A nanobody against the urease accessory protein UreE

We started from a 124-residue nanobody, modelled against a surface made largely of beta strands on UreE, a urease accessory protein from Bacillaceae.

The target sequence: MIIEKIVTNIEQMAKEDLDKRHKEKVYLESAHLVKRIQRVTTDHGTEIGIRLKDPRDLVAGDVLFMDDKNMIIIDVLSDDLIIISPRSLQEMGTIAHQLGNRHLPAQFEEDEMLVQYDYLVEELLQELQIPFRREDRKVKQAFRHIGHSHES

The starting nanobody: EVQLLESGGGEVQPGGSLRLSCAASGFTILGNSFSWYRQAPGKQREWVSYINYRGGAPYAESVKGRFTISRDNAKNTLYLQMSSLRAEDTAVYYCAKSKDPDAVHLGVSDMDVWGQGTLVTVKP

Co-folded model of the target and the binder:
Amino acid sequence: MIIEKIVTNIEQMAKEDLDKRHKEKVYLESAHLVKRIQRVTTDHGTEIGIRLKDPRDLVAGDVLFMDDKNMIIIDVLSDDLIIISPRSLQEMGTIAHQLGNRHLPAQFEEDEMLVQYDYLVEELLQELQIPFRREDRKVKQAFRHIGHSHES
Amino acid sequence: EVQLLESGGGEVQPGGSLRLSCAASGFTILGNSFSWYRQAPGKQREWVSYINYRGGAPYAESVKGRFTISRDNAKNTLYLQMSSLRAEDTAVYYCAKSKDPDAVHLGVSDMDVWGQGTLVTVKP
């Protein structure tokens, strides 16, 4: 089976439409969401060639295939993250500036900053007394390095 | 010599439990990713569970909530804890090492070291 386009994303589906279908999963490391051409095997043993024509990353919940009874969905494995919970805009500004100067990729959700685990980041947060926790979490998008251009 | 050796198979009643072991020798499990597969008579080998070196551990839908994959780095051994066993779980179970530890490849051809298997029989 060759997939050349994404049908939809589960976040854009009505709950009834999602719930009535059996879900077959393609598991990916978050770093592989950027691979528009790759060969994968589902949790049911189905071999799939992904060969997207559109220049976009895969996203957690992307639907590769869907019929009346079944769907094949991208699911992302958990990353070992540091979840930073600054107590103020000033703390967020301080830590975002510090980690940005180190060229560390980050994601932001609500009032939290997410980075991949690094013991030097953990030590910095302890030194600055900024609240954080270490957590396995599924991200929706790949971490992309700051300063890398998008495809032109 | 690089080897994986499964053990812990046997006969069990429906609803019973077994723990499978996969002992690695000739290499360390540190930094490597592994899968369990199973093959029932006359069927293709099917993926059961995966564990990467970072702790990600997805499961086939048919075993989710009943099976747990784990690793003990000090013993250089992987485990598959099976509970609530059913007749359809009857198979030869294999452990396998991924060629690329950084990618979630669940195809049989994506494995470079295989164990010889251990038989699990769940009585009808």

Every structure and binding outcome here was predicted by computer, and none was measured. Numbering runs sequentially along each chain rather than by an antibody scheme.

The nanobody sat over the target's Tyr27 and Leu77. Its Pro58 in CDR2 and Val104 in CDR3 lay against both, Tyr50 met Leu77, and the framework's Trp47 met Tyr27 and Asp43. Around this patch, binder Asn52 hydrogen-bonded to target Glu29, while binder Arg54 and Asp110 formed salt bridges with Asp79 and Arg39, respectively. Each trial was built on, and compared with, the best design so far, which I will call the template.

Trial 1 was A103Y/G107K, in CDR3, where Ala103 grazed the target's His32 and Gly107 grazed its Thr41. Predicted binding was weaker. The variant could not be placed reliably, so contacts offered no explanation, though two large side chains may have been hard to accommodate.

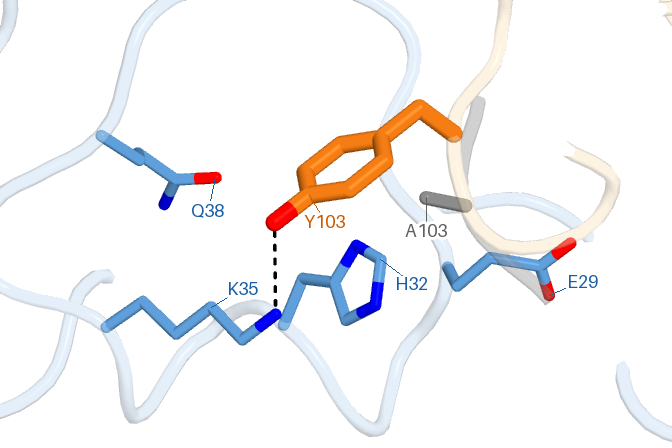
A103Y is shown near target Glu29, His32, Lys35 and Gln38, with the old side chain gray, the new one orange and target residues blue. These views use one predicted model apiece and draw its polar contacts as dashes; some don't hold up in repeat predictions, and the text doesn't count them.

Trial 2 combined Y59F/V104S. Binder Tyr59 only brushed the target's Tyr27, whereas Val104 nestled against Tyr27, Leu28, Glu29 and Leu77. Predicted affinity fell, and no dependable pose emerged. A small polar serine probably covered that largely hydrophobic patch poorly, although the two mutations were not separated.

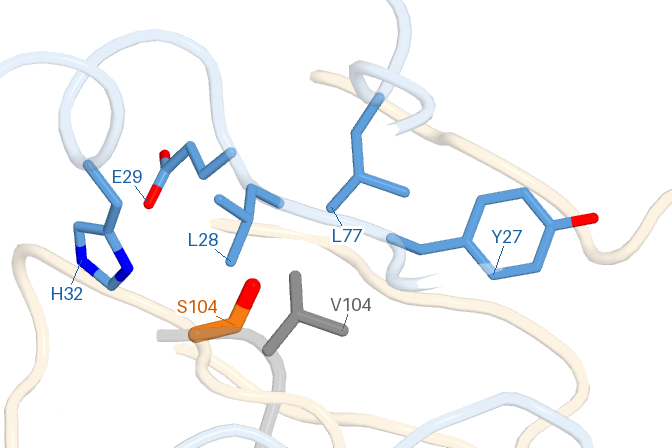
V104S is shown with target Tyr27, Leu28, Glu29, His32 and Leu77.

In trial 3, N52H/D110K replaced the binder's hydrogen-bond partner for Glu29 and its salt-bridge partner for Arg39. The modelled interaction got weaker, leaving the pose uncertain. My suspicion fell on the charge reversal, since lysine would repel the arginine that aspartate had attracted.

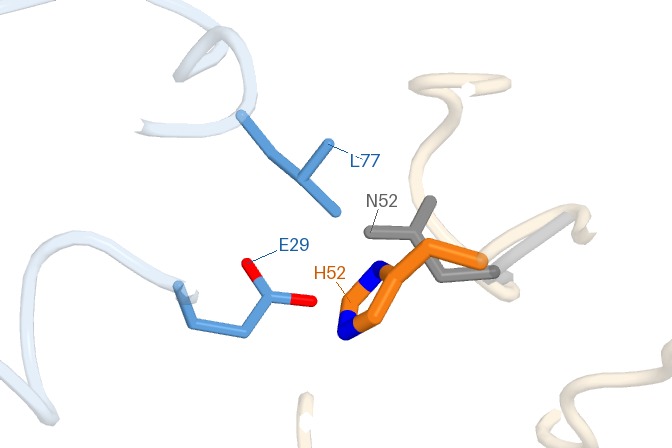
N52H, laid onto the template's pose, is shown with target Glu29 and Leu77.

Trial 4, Y50F/V104K, changed two binder residues resting on the target's Leu77, with the valine also spanning Tyr27 through Glu29. Predicted binding weakened. There was no trustworthy pose to inspect, but burying a lysine's charge there would plausibly be costly. The missing tyrosine hydroxyl could also have mattered.

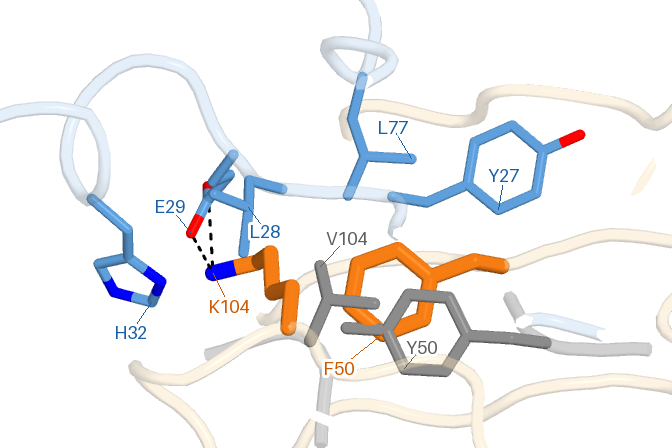
Y50F/V104K is shown among target Tyr27, Leu28, Glu29, His32 and Leu77.

Trial 5 made one mutation, A103Q, where the binder's alanine just reached His32 on a target helix. Predicted affinity rose, and this became the template. Gln103 now lay against His32, and nearby the binder's His105 settled against target Arg39. The longer, flexible side chain probably spanned a gap that alanine had left open.

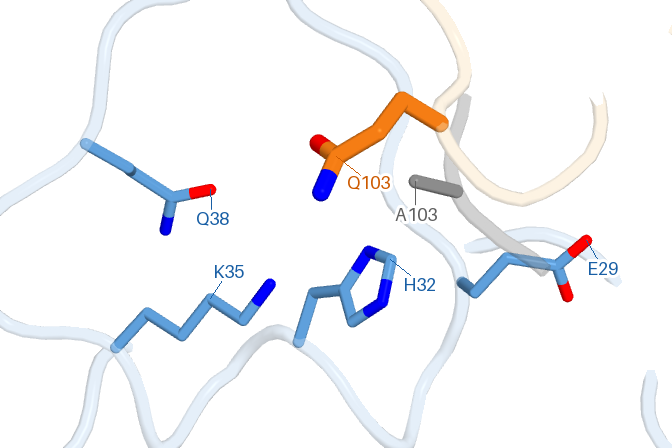
A103Q is shown beside target Glu29, His32, Lys35 and Gln38.

Trial 6 was N52H/G107T. Binder Asn52 had its hydrogen bond to Glu29, and Gly107 skimmed the target's Thr41 and Gly45. The modelled interaction got stronger, so both mutations were kept. His52 rested on Glu29 and Leu77, and Thr107 on Thr41 and Gly45. That added contact apparently outweighed some costs: binder Leu106 left Asp43, Asp110 lost a hydrogen bond to Thr41, and Asp102 approached the similarly charged Glu29. The result also pointed toward D110K as the trouble in trial 3.

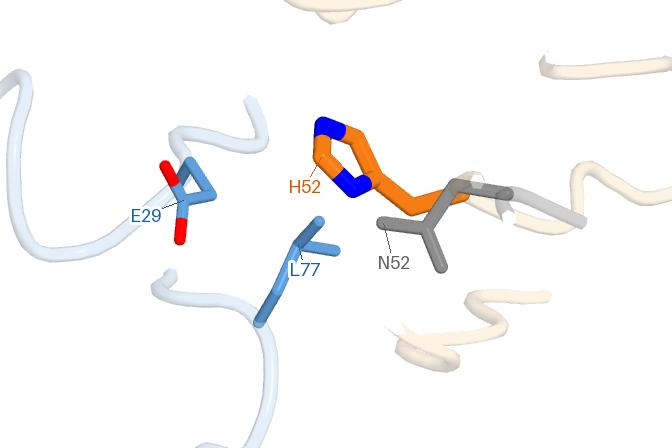
N52H is shown next to target Glu29 and Leu77.

Trial 7 brought P58V/H105N. Binder Pro58 lay on Tyr27 and Leu77, while His105 leaned on the target's Arg39 and Thr41 and hydrogen-bonded to both the backbone and side chain of that arginine. Predicted binding was much weaker. Val58 kept the proline's partners, but Asn105 hardly reached Thr41. The binder also lost Asp110's salt bridge, Leu106's backbone hydrogen bond to Thr41 and Trp47's contact with Tyr27. A loosened CDR3 seemed the likeliest cause.

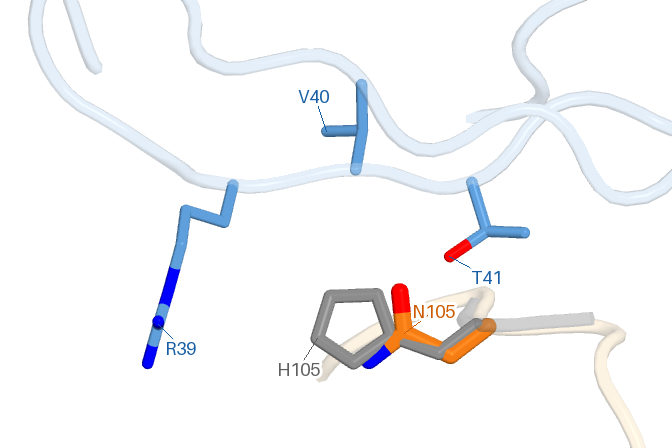
H105N is shown with target Arg39, Val40 and Thr41.

In trial 8, Q103Y/H105W replaced that same histidine along with the binder's glutamine, which by then only brushed target His32, Lys35 and Gln38. Predicted affinity fell sharply, with no reliable pose. Two bulky rings may have crowded the loop, and tryptophan could hardly have copied histidine's hydrogen bonding.

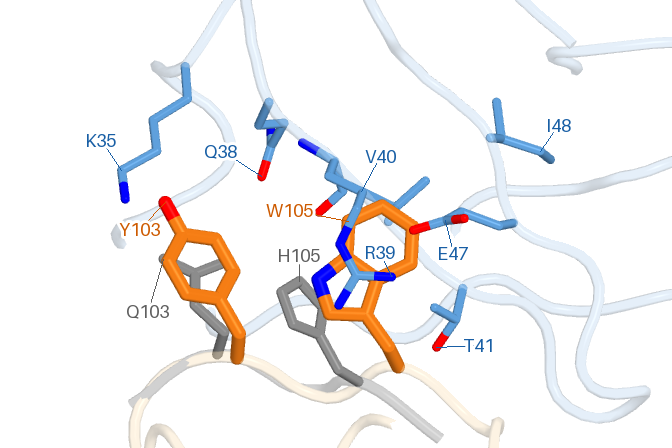
Q103Y/H105W, laid onto the template's pose, is shown with target residues including Lys35, Gln38, Arg39 and Thr41.

Trial 9 was Y50L/D110E. In this template, binder Tyr50 touched Leu77 only lightly, and Asp110 paired with target Arg39. The modelled interaction got far weaker, and the complex was too uncertain to show why. Glutamate kept the charge but might have been too long, or the tyrosine ring might have supported the binder's own loops.

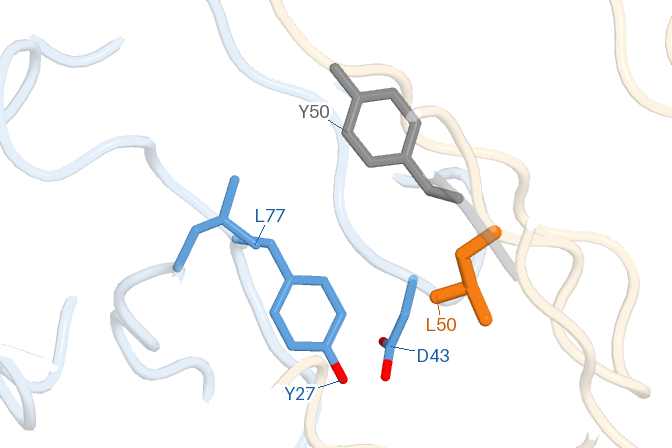
Y50L is shown near target Tyr27, Asp43 and Leu77.

Trial 10 tested H105N alone, exchanging the histidine that held the target's Arg39 and Thr41. Predicted affinity dropped steeply. Asn105 made only glancing contact with Arg39, Val40 and Thr41, and a new hydrogen bond from binder Gln103 to the Arg39 backbone did not compensate. In this template, the shorter side chain apparently could not engage the strand, which could also account for trial 7.

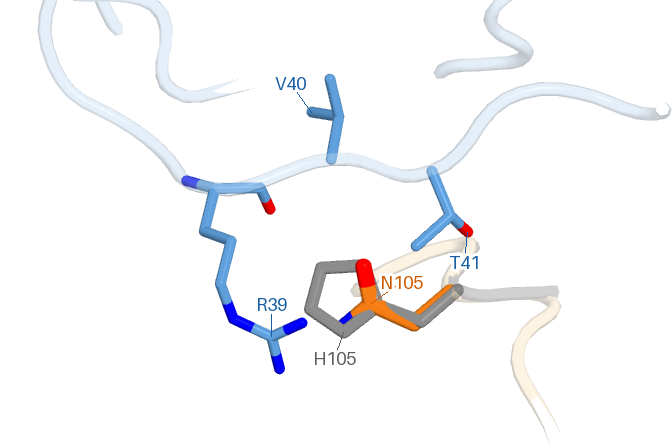
H105N is shown alongside target Arg39, Val40 and Thr41.

Trial 11 paired D102N/H105L. Binder Asp102 hydrogen-bonded to target His32 but sat near the negative Glu29, and His105 had its bonds to Arg39. Predicted binding was far weaker, and no convincing pose was found. Any relief from removing the charge was probably outweighed by leucine's inability to make side-chain hydrogen bonds.

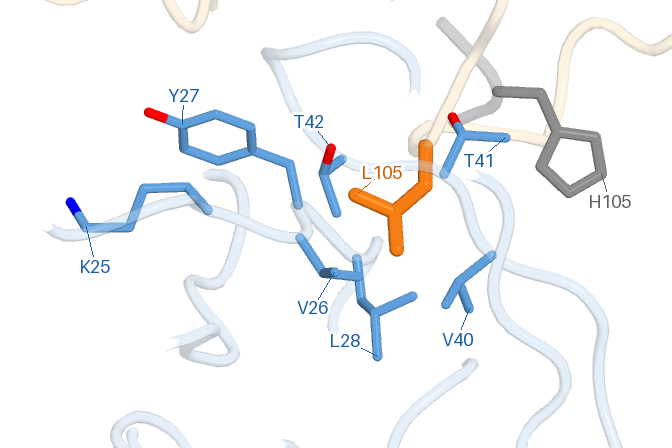
H105L, laid onto the template's pose, is shown with target residues including Tyr27, Val40 and Thr41.

Trial 12 turned to CDR2 with G56K/P58I. Gly56 grazed the target's Leu77 and Ser78, and Pro58 covered Tyr27 and Leu77. Predicted binding was stronger, and the pair entered the template. Lys56 stretched along Leu77 and Ser78 and formed a salt bridge with target Asp136, while Ile58 kept the proline's contacts. Binder His52 gained a hydrogen bond to Glu29 and Leu106 returned to Asp43, though Trp47 left Tyr27. A long, positive side chain plausibly suited this acidic edge, but isoleucine may have shared the credit.

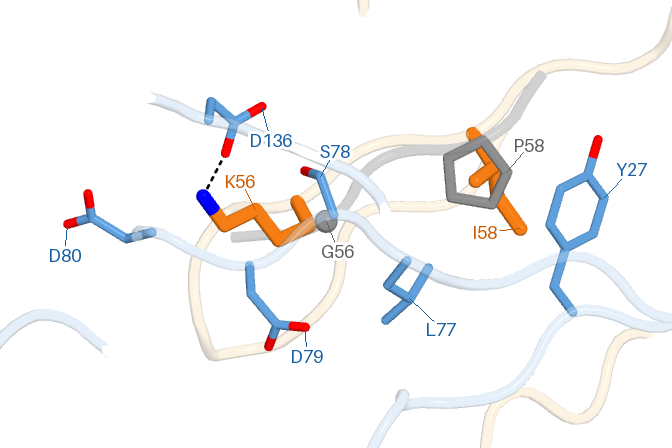
G56K/P58I is shown with target Tyr27, Leu77, Ser78, Asp79, Asp80 and Asp136.

Trial 13 was H105Q/T107A. Binder His105 bonded to Arg39 and leaned on Thr41, and Thr107 lay against Thr41 and Gly45. Predicted affinity fell. Gln105 retained only the hydrogen bond to the Arg39 backbone, and Ala107 scarcely met Thr41. Both positions seemed to have given up contact without finding any replacement.

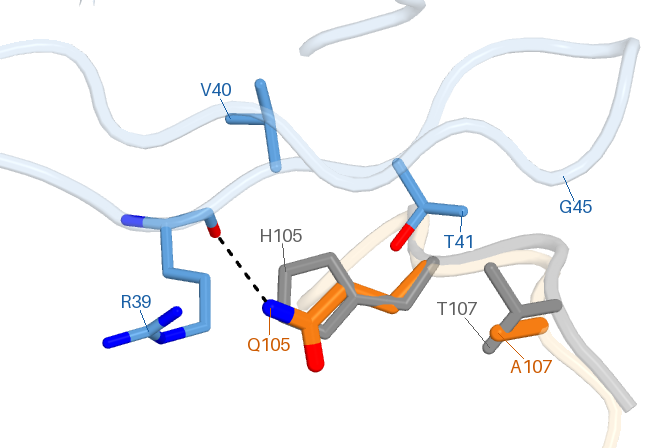
H105Q/T107A is shown with target Arg39, Val40, Thr41 and Gly45.

Trial 14, H105N/T107G, replaced the same two residues, with their contacts to target Arg39, Thr41 and Gly45. The modelled interaction got stronger, and both mutations were carried forward. Asn105 now fitted against Val40 and Thr41 and hydrogen-bonded to the Thr41 backbone, while Gly107 made only light contact. Binder Leu106 traded its backbone bond to Thr41 for contact with Tyr27, Asp110 hydrogen-bonded to Thr41, and Lys56 reached Asp79. Why did asparagine behave so differently from trial 10? Glycine may have given the loop the room and flexibility to reseat itself, although CDR2 had also changed in between.

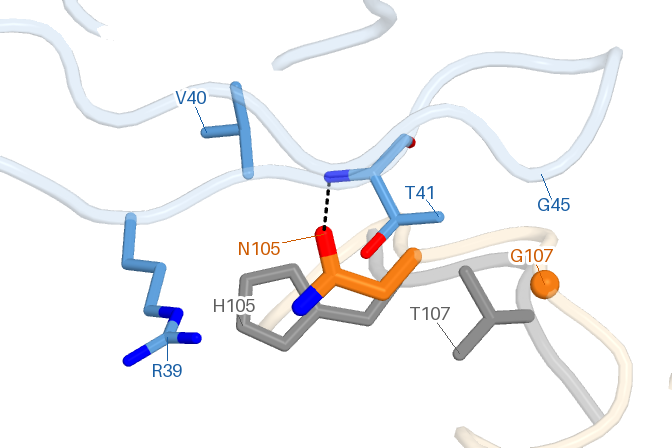
H105N/T107G is shown with target Arg39, Val40, Thr41 and Gly45.

Trial 15 was N105G/L106E. Binder Asn105 held the target's Val40 and Thr41, and Leu106 lay against Tyr27 and Asp43. Predicted binding became much weaker, with no dependable pose. Glycine removed a contacting side chain, and glutamate probably put a negative charge beside Asp43; either could have been responsible.

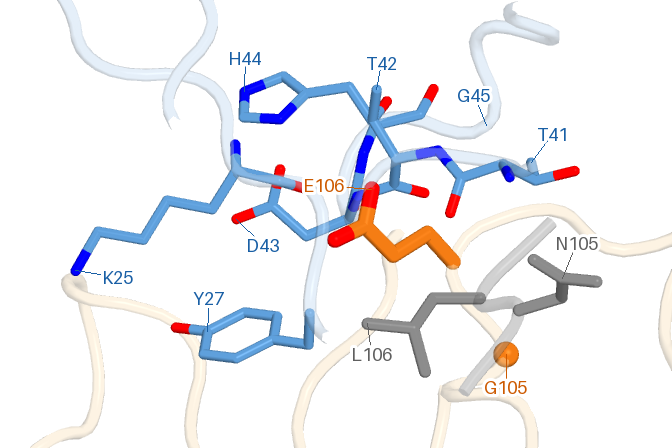
N105G/L106E, laid onto the template's pose, is shown with target residues including Tyr27, Thr41 and Asp43.

The best design overall came from trial 14. It differed from the start by N52H/G56K/P58I/A103Q/H105N, position 107 having returned to glycine. Its interface was modelled with confidence, and its predicted binding was far stronger than at the start.

The final sequence: EVQLLESGGGEVQPGGSLRLSCAASGFTILGNSFSWYRQAPGKQREWVSYIHYRGKAIYAESVKGRFTISRDNAKNTLYLQMSSLRAEDTAVYYCAKSKDPDQVNLGVSDMDVWGQGTLVTVKP

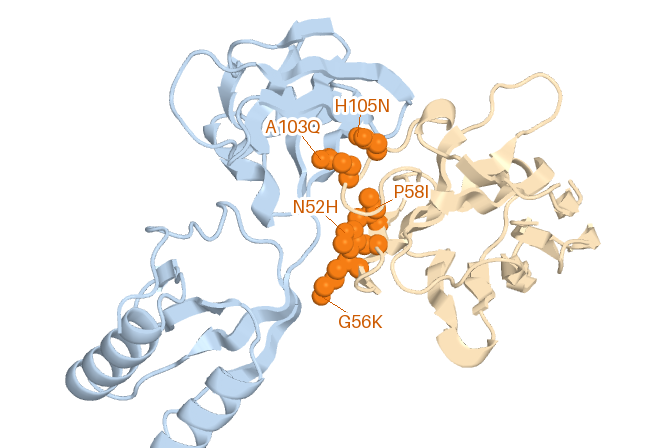
The final complex is shown with the target pale blue, the binder pale orange and the side chains that differ from the start as orange spheres.

So what did this target want from a binder? The predictions favored hydrophobic cover for its Tyr27 and Leu77, supplied by binder Ile58, Val104 and Leu106. Around that core, they favored designs with histidine at 52 to meet target Glu29, lysine at 56 to reach Asp79 and Asp136, a flexible glutamine at 103, and aspartate at 110 near Arg39 and Thr41. Binder position 105 needed a hydrogen-bonding side chain matched to its surroundings: histidine alongside Thr107, or, in the best design, asparagine alongside Gly107.

The predictions disfavored variants with polar or charged residues at 104 or 106, large aromatics at 103 or 105, or a replacement for Tyr50 or Asp110. Those warnings all came from paired mutations, so none convicted a single residue, and as position 105 showed, a side chain was best judged together with its neighbors.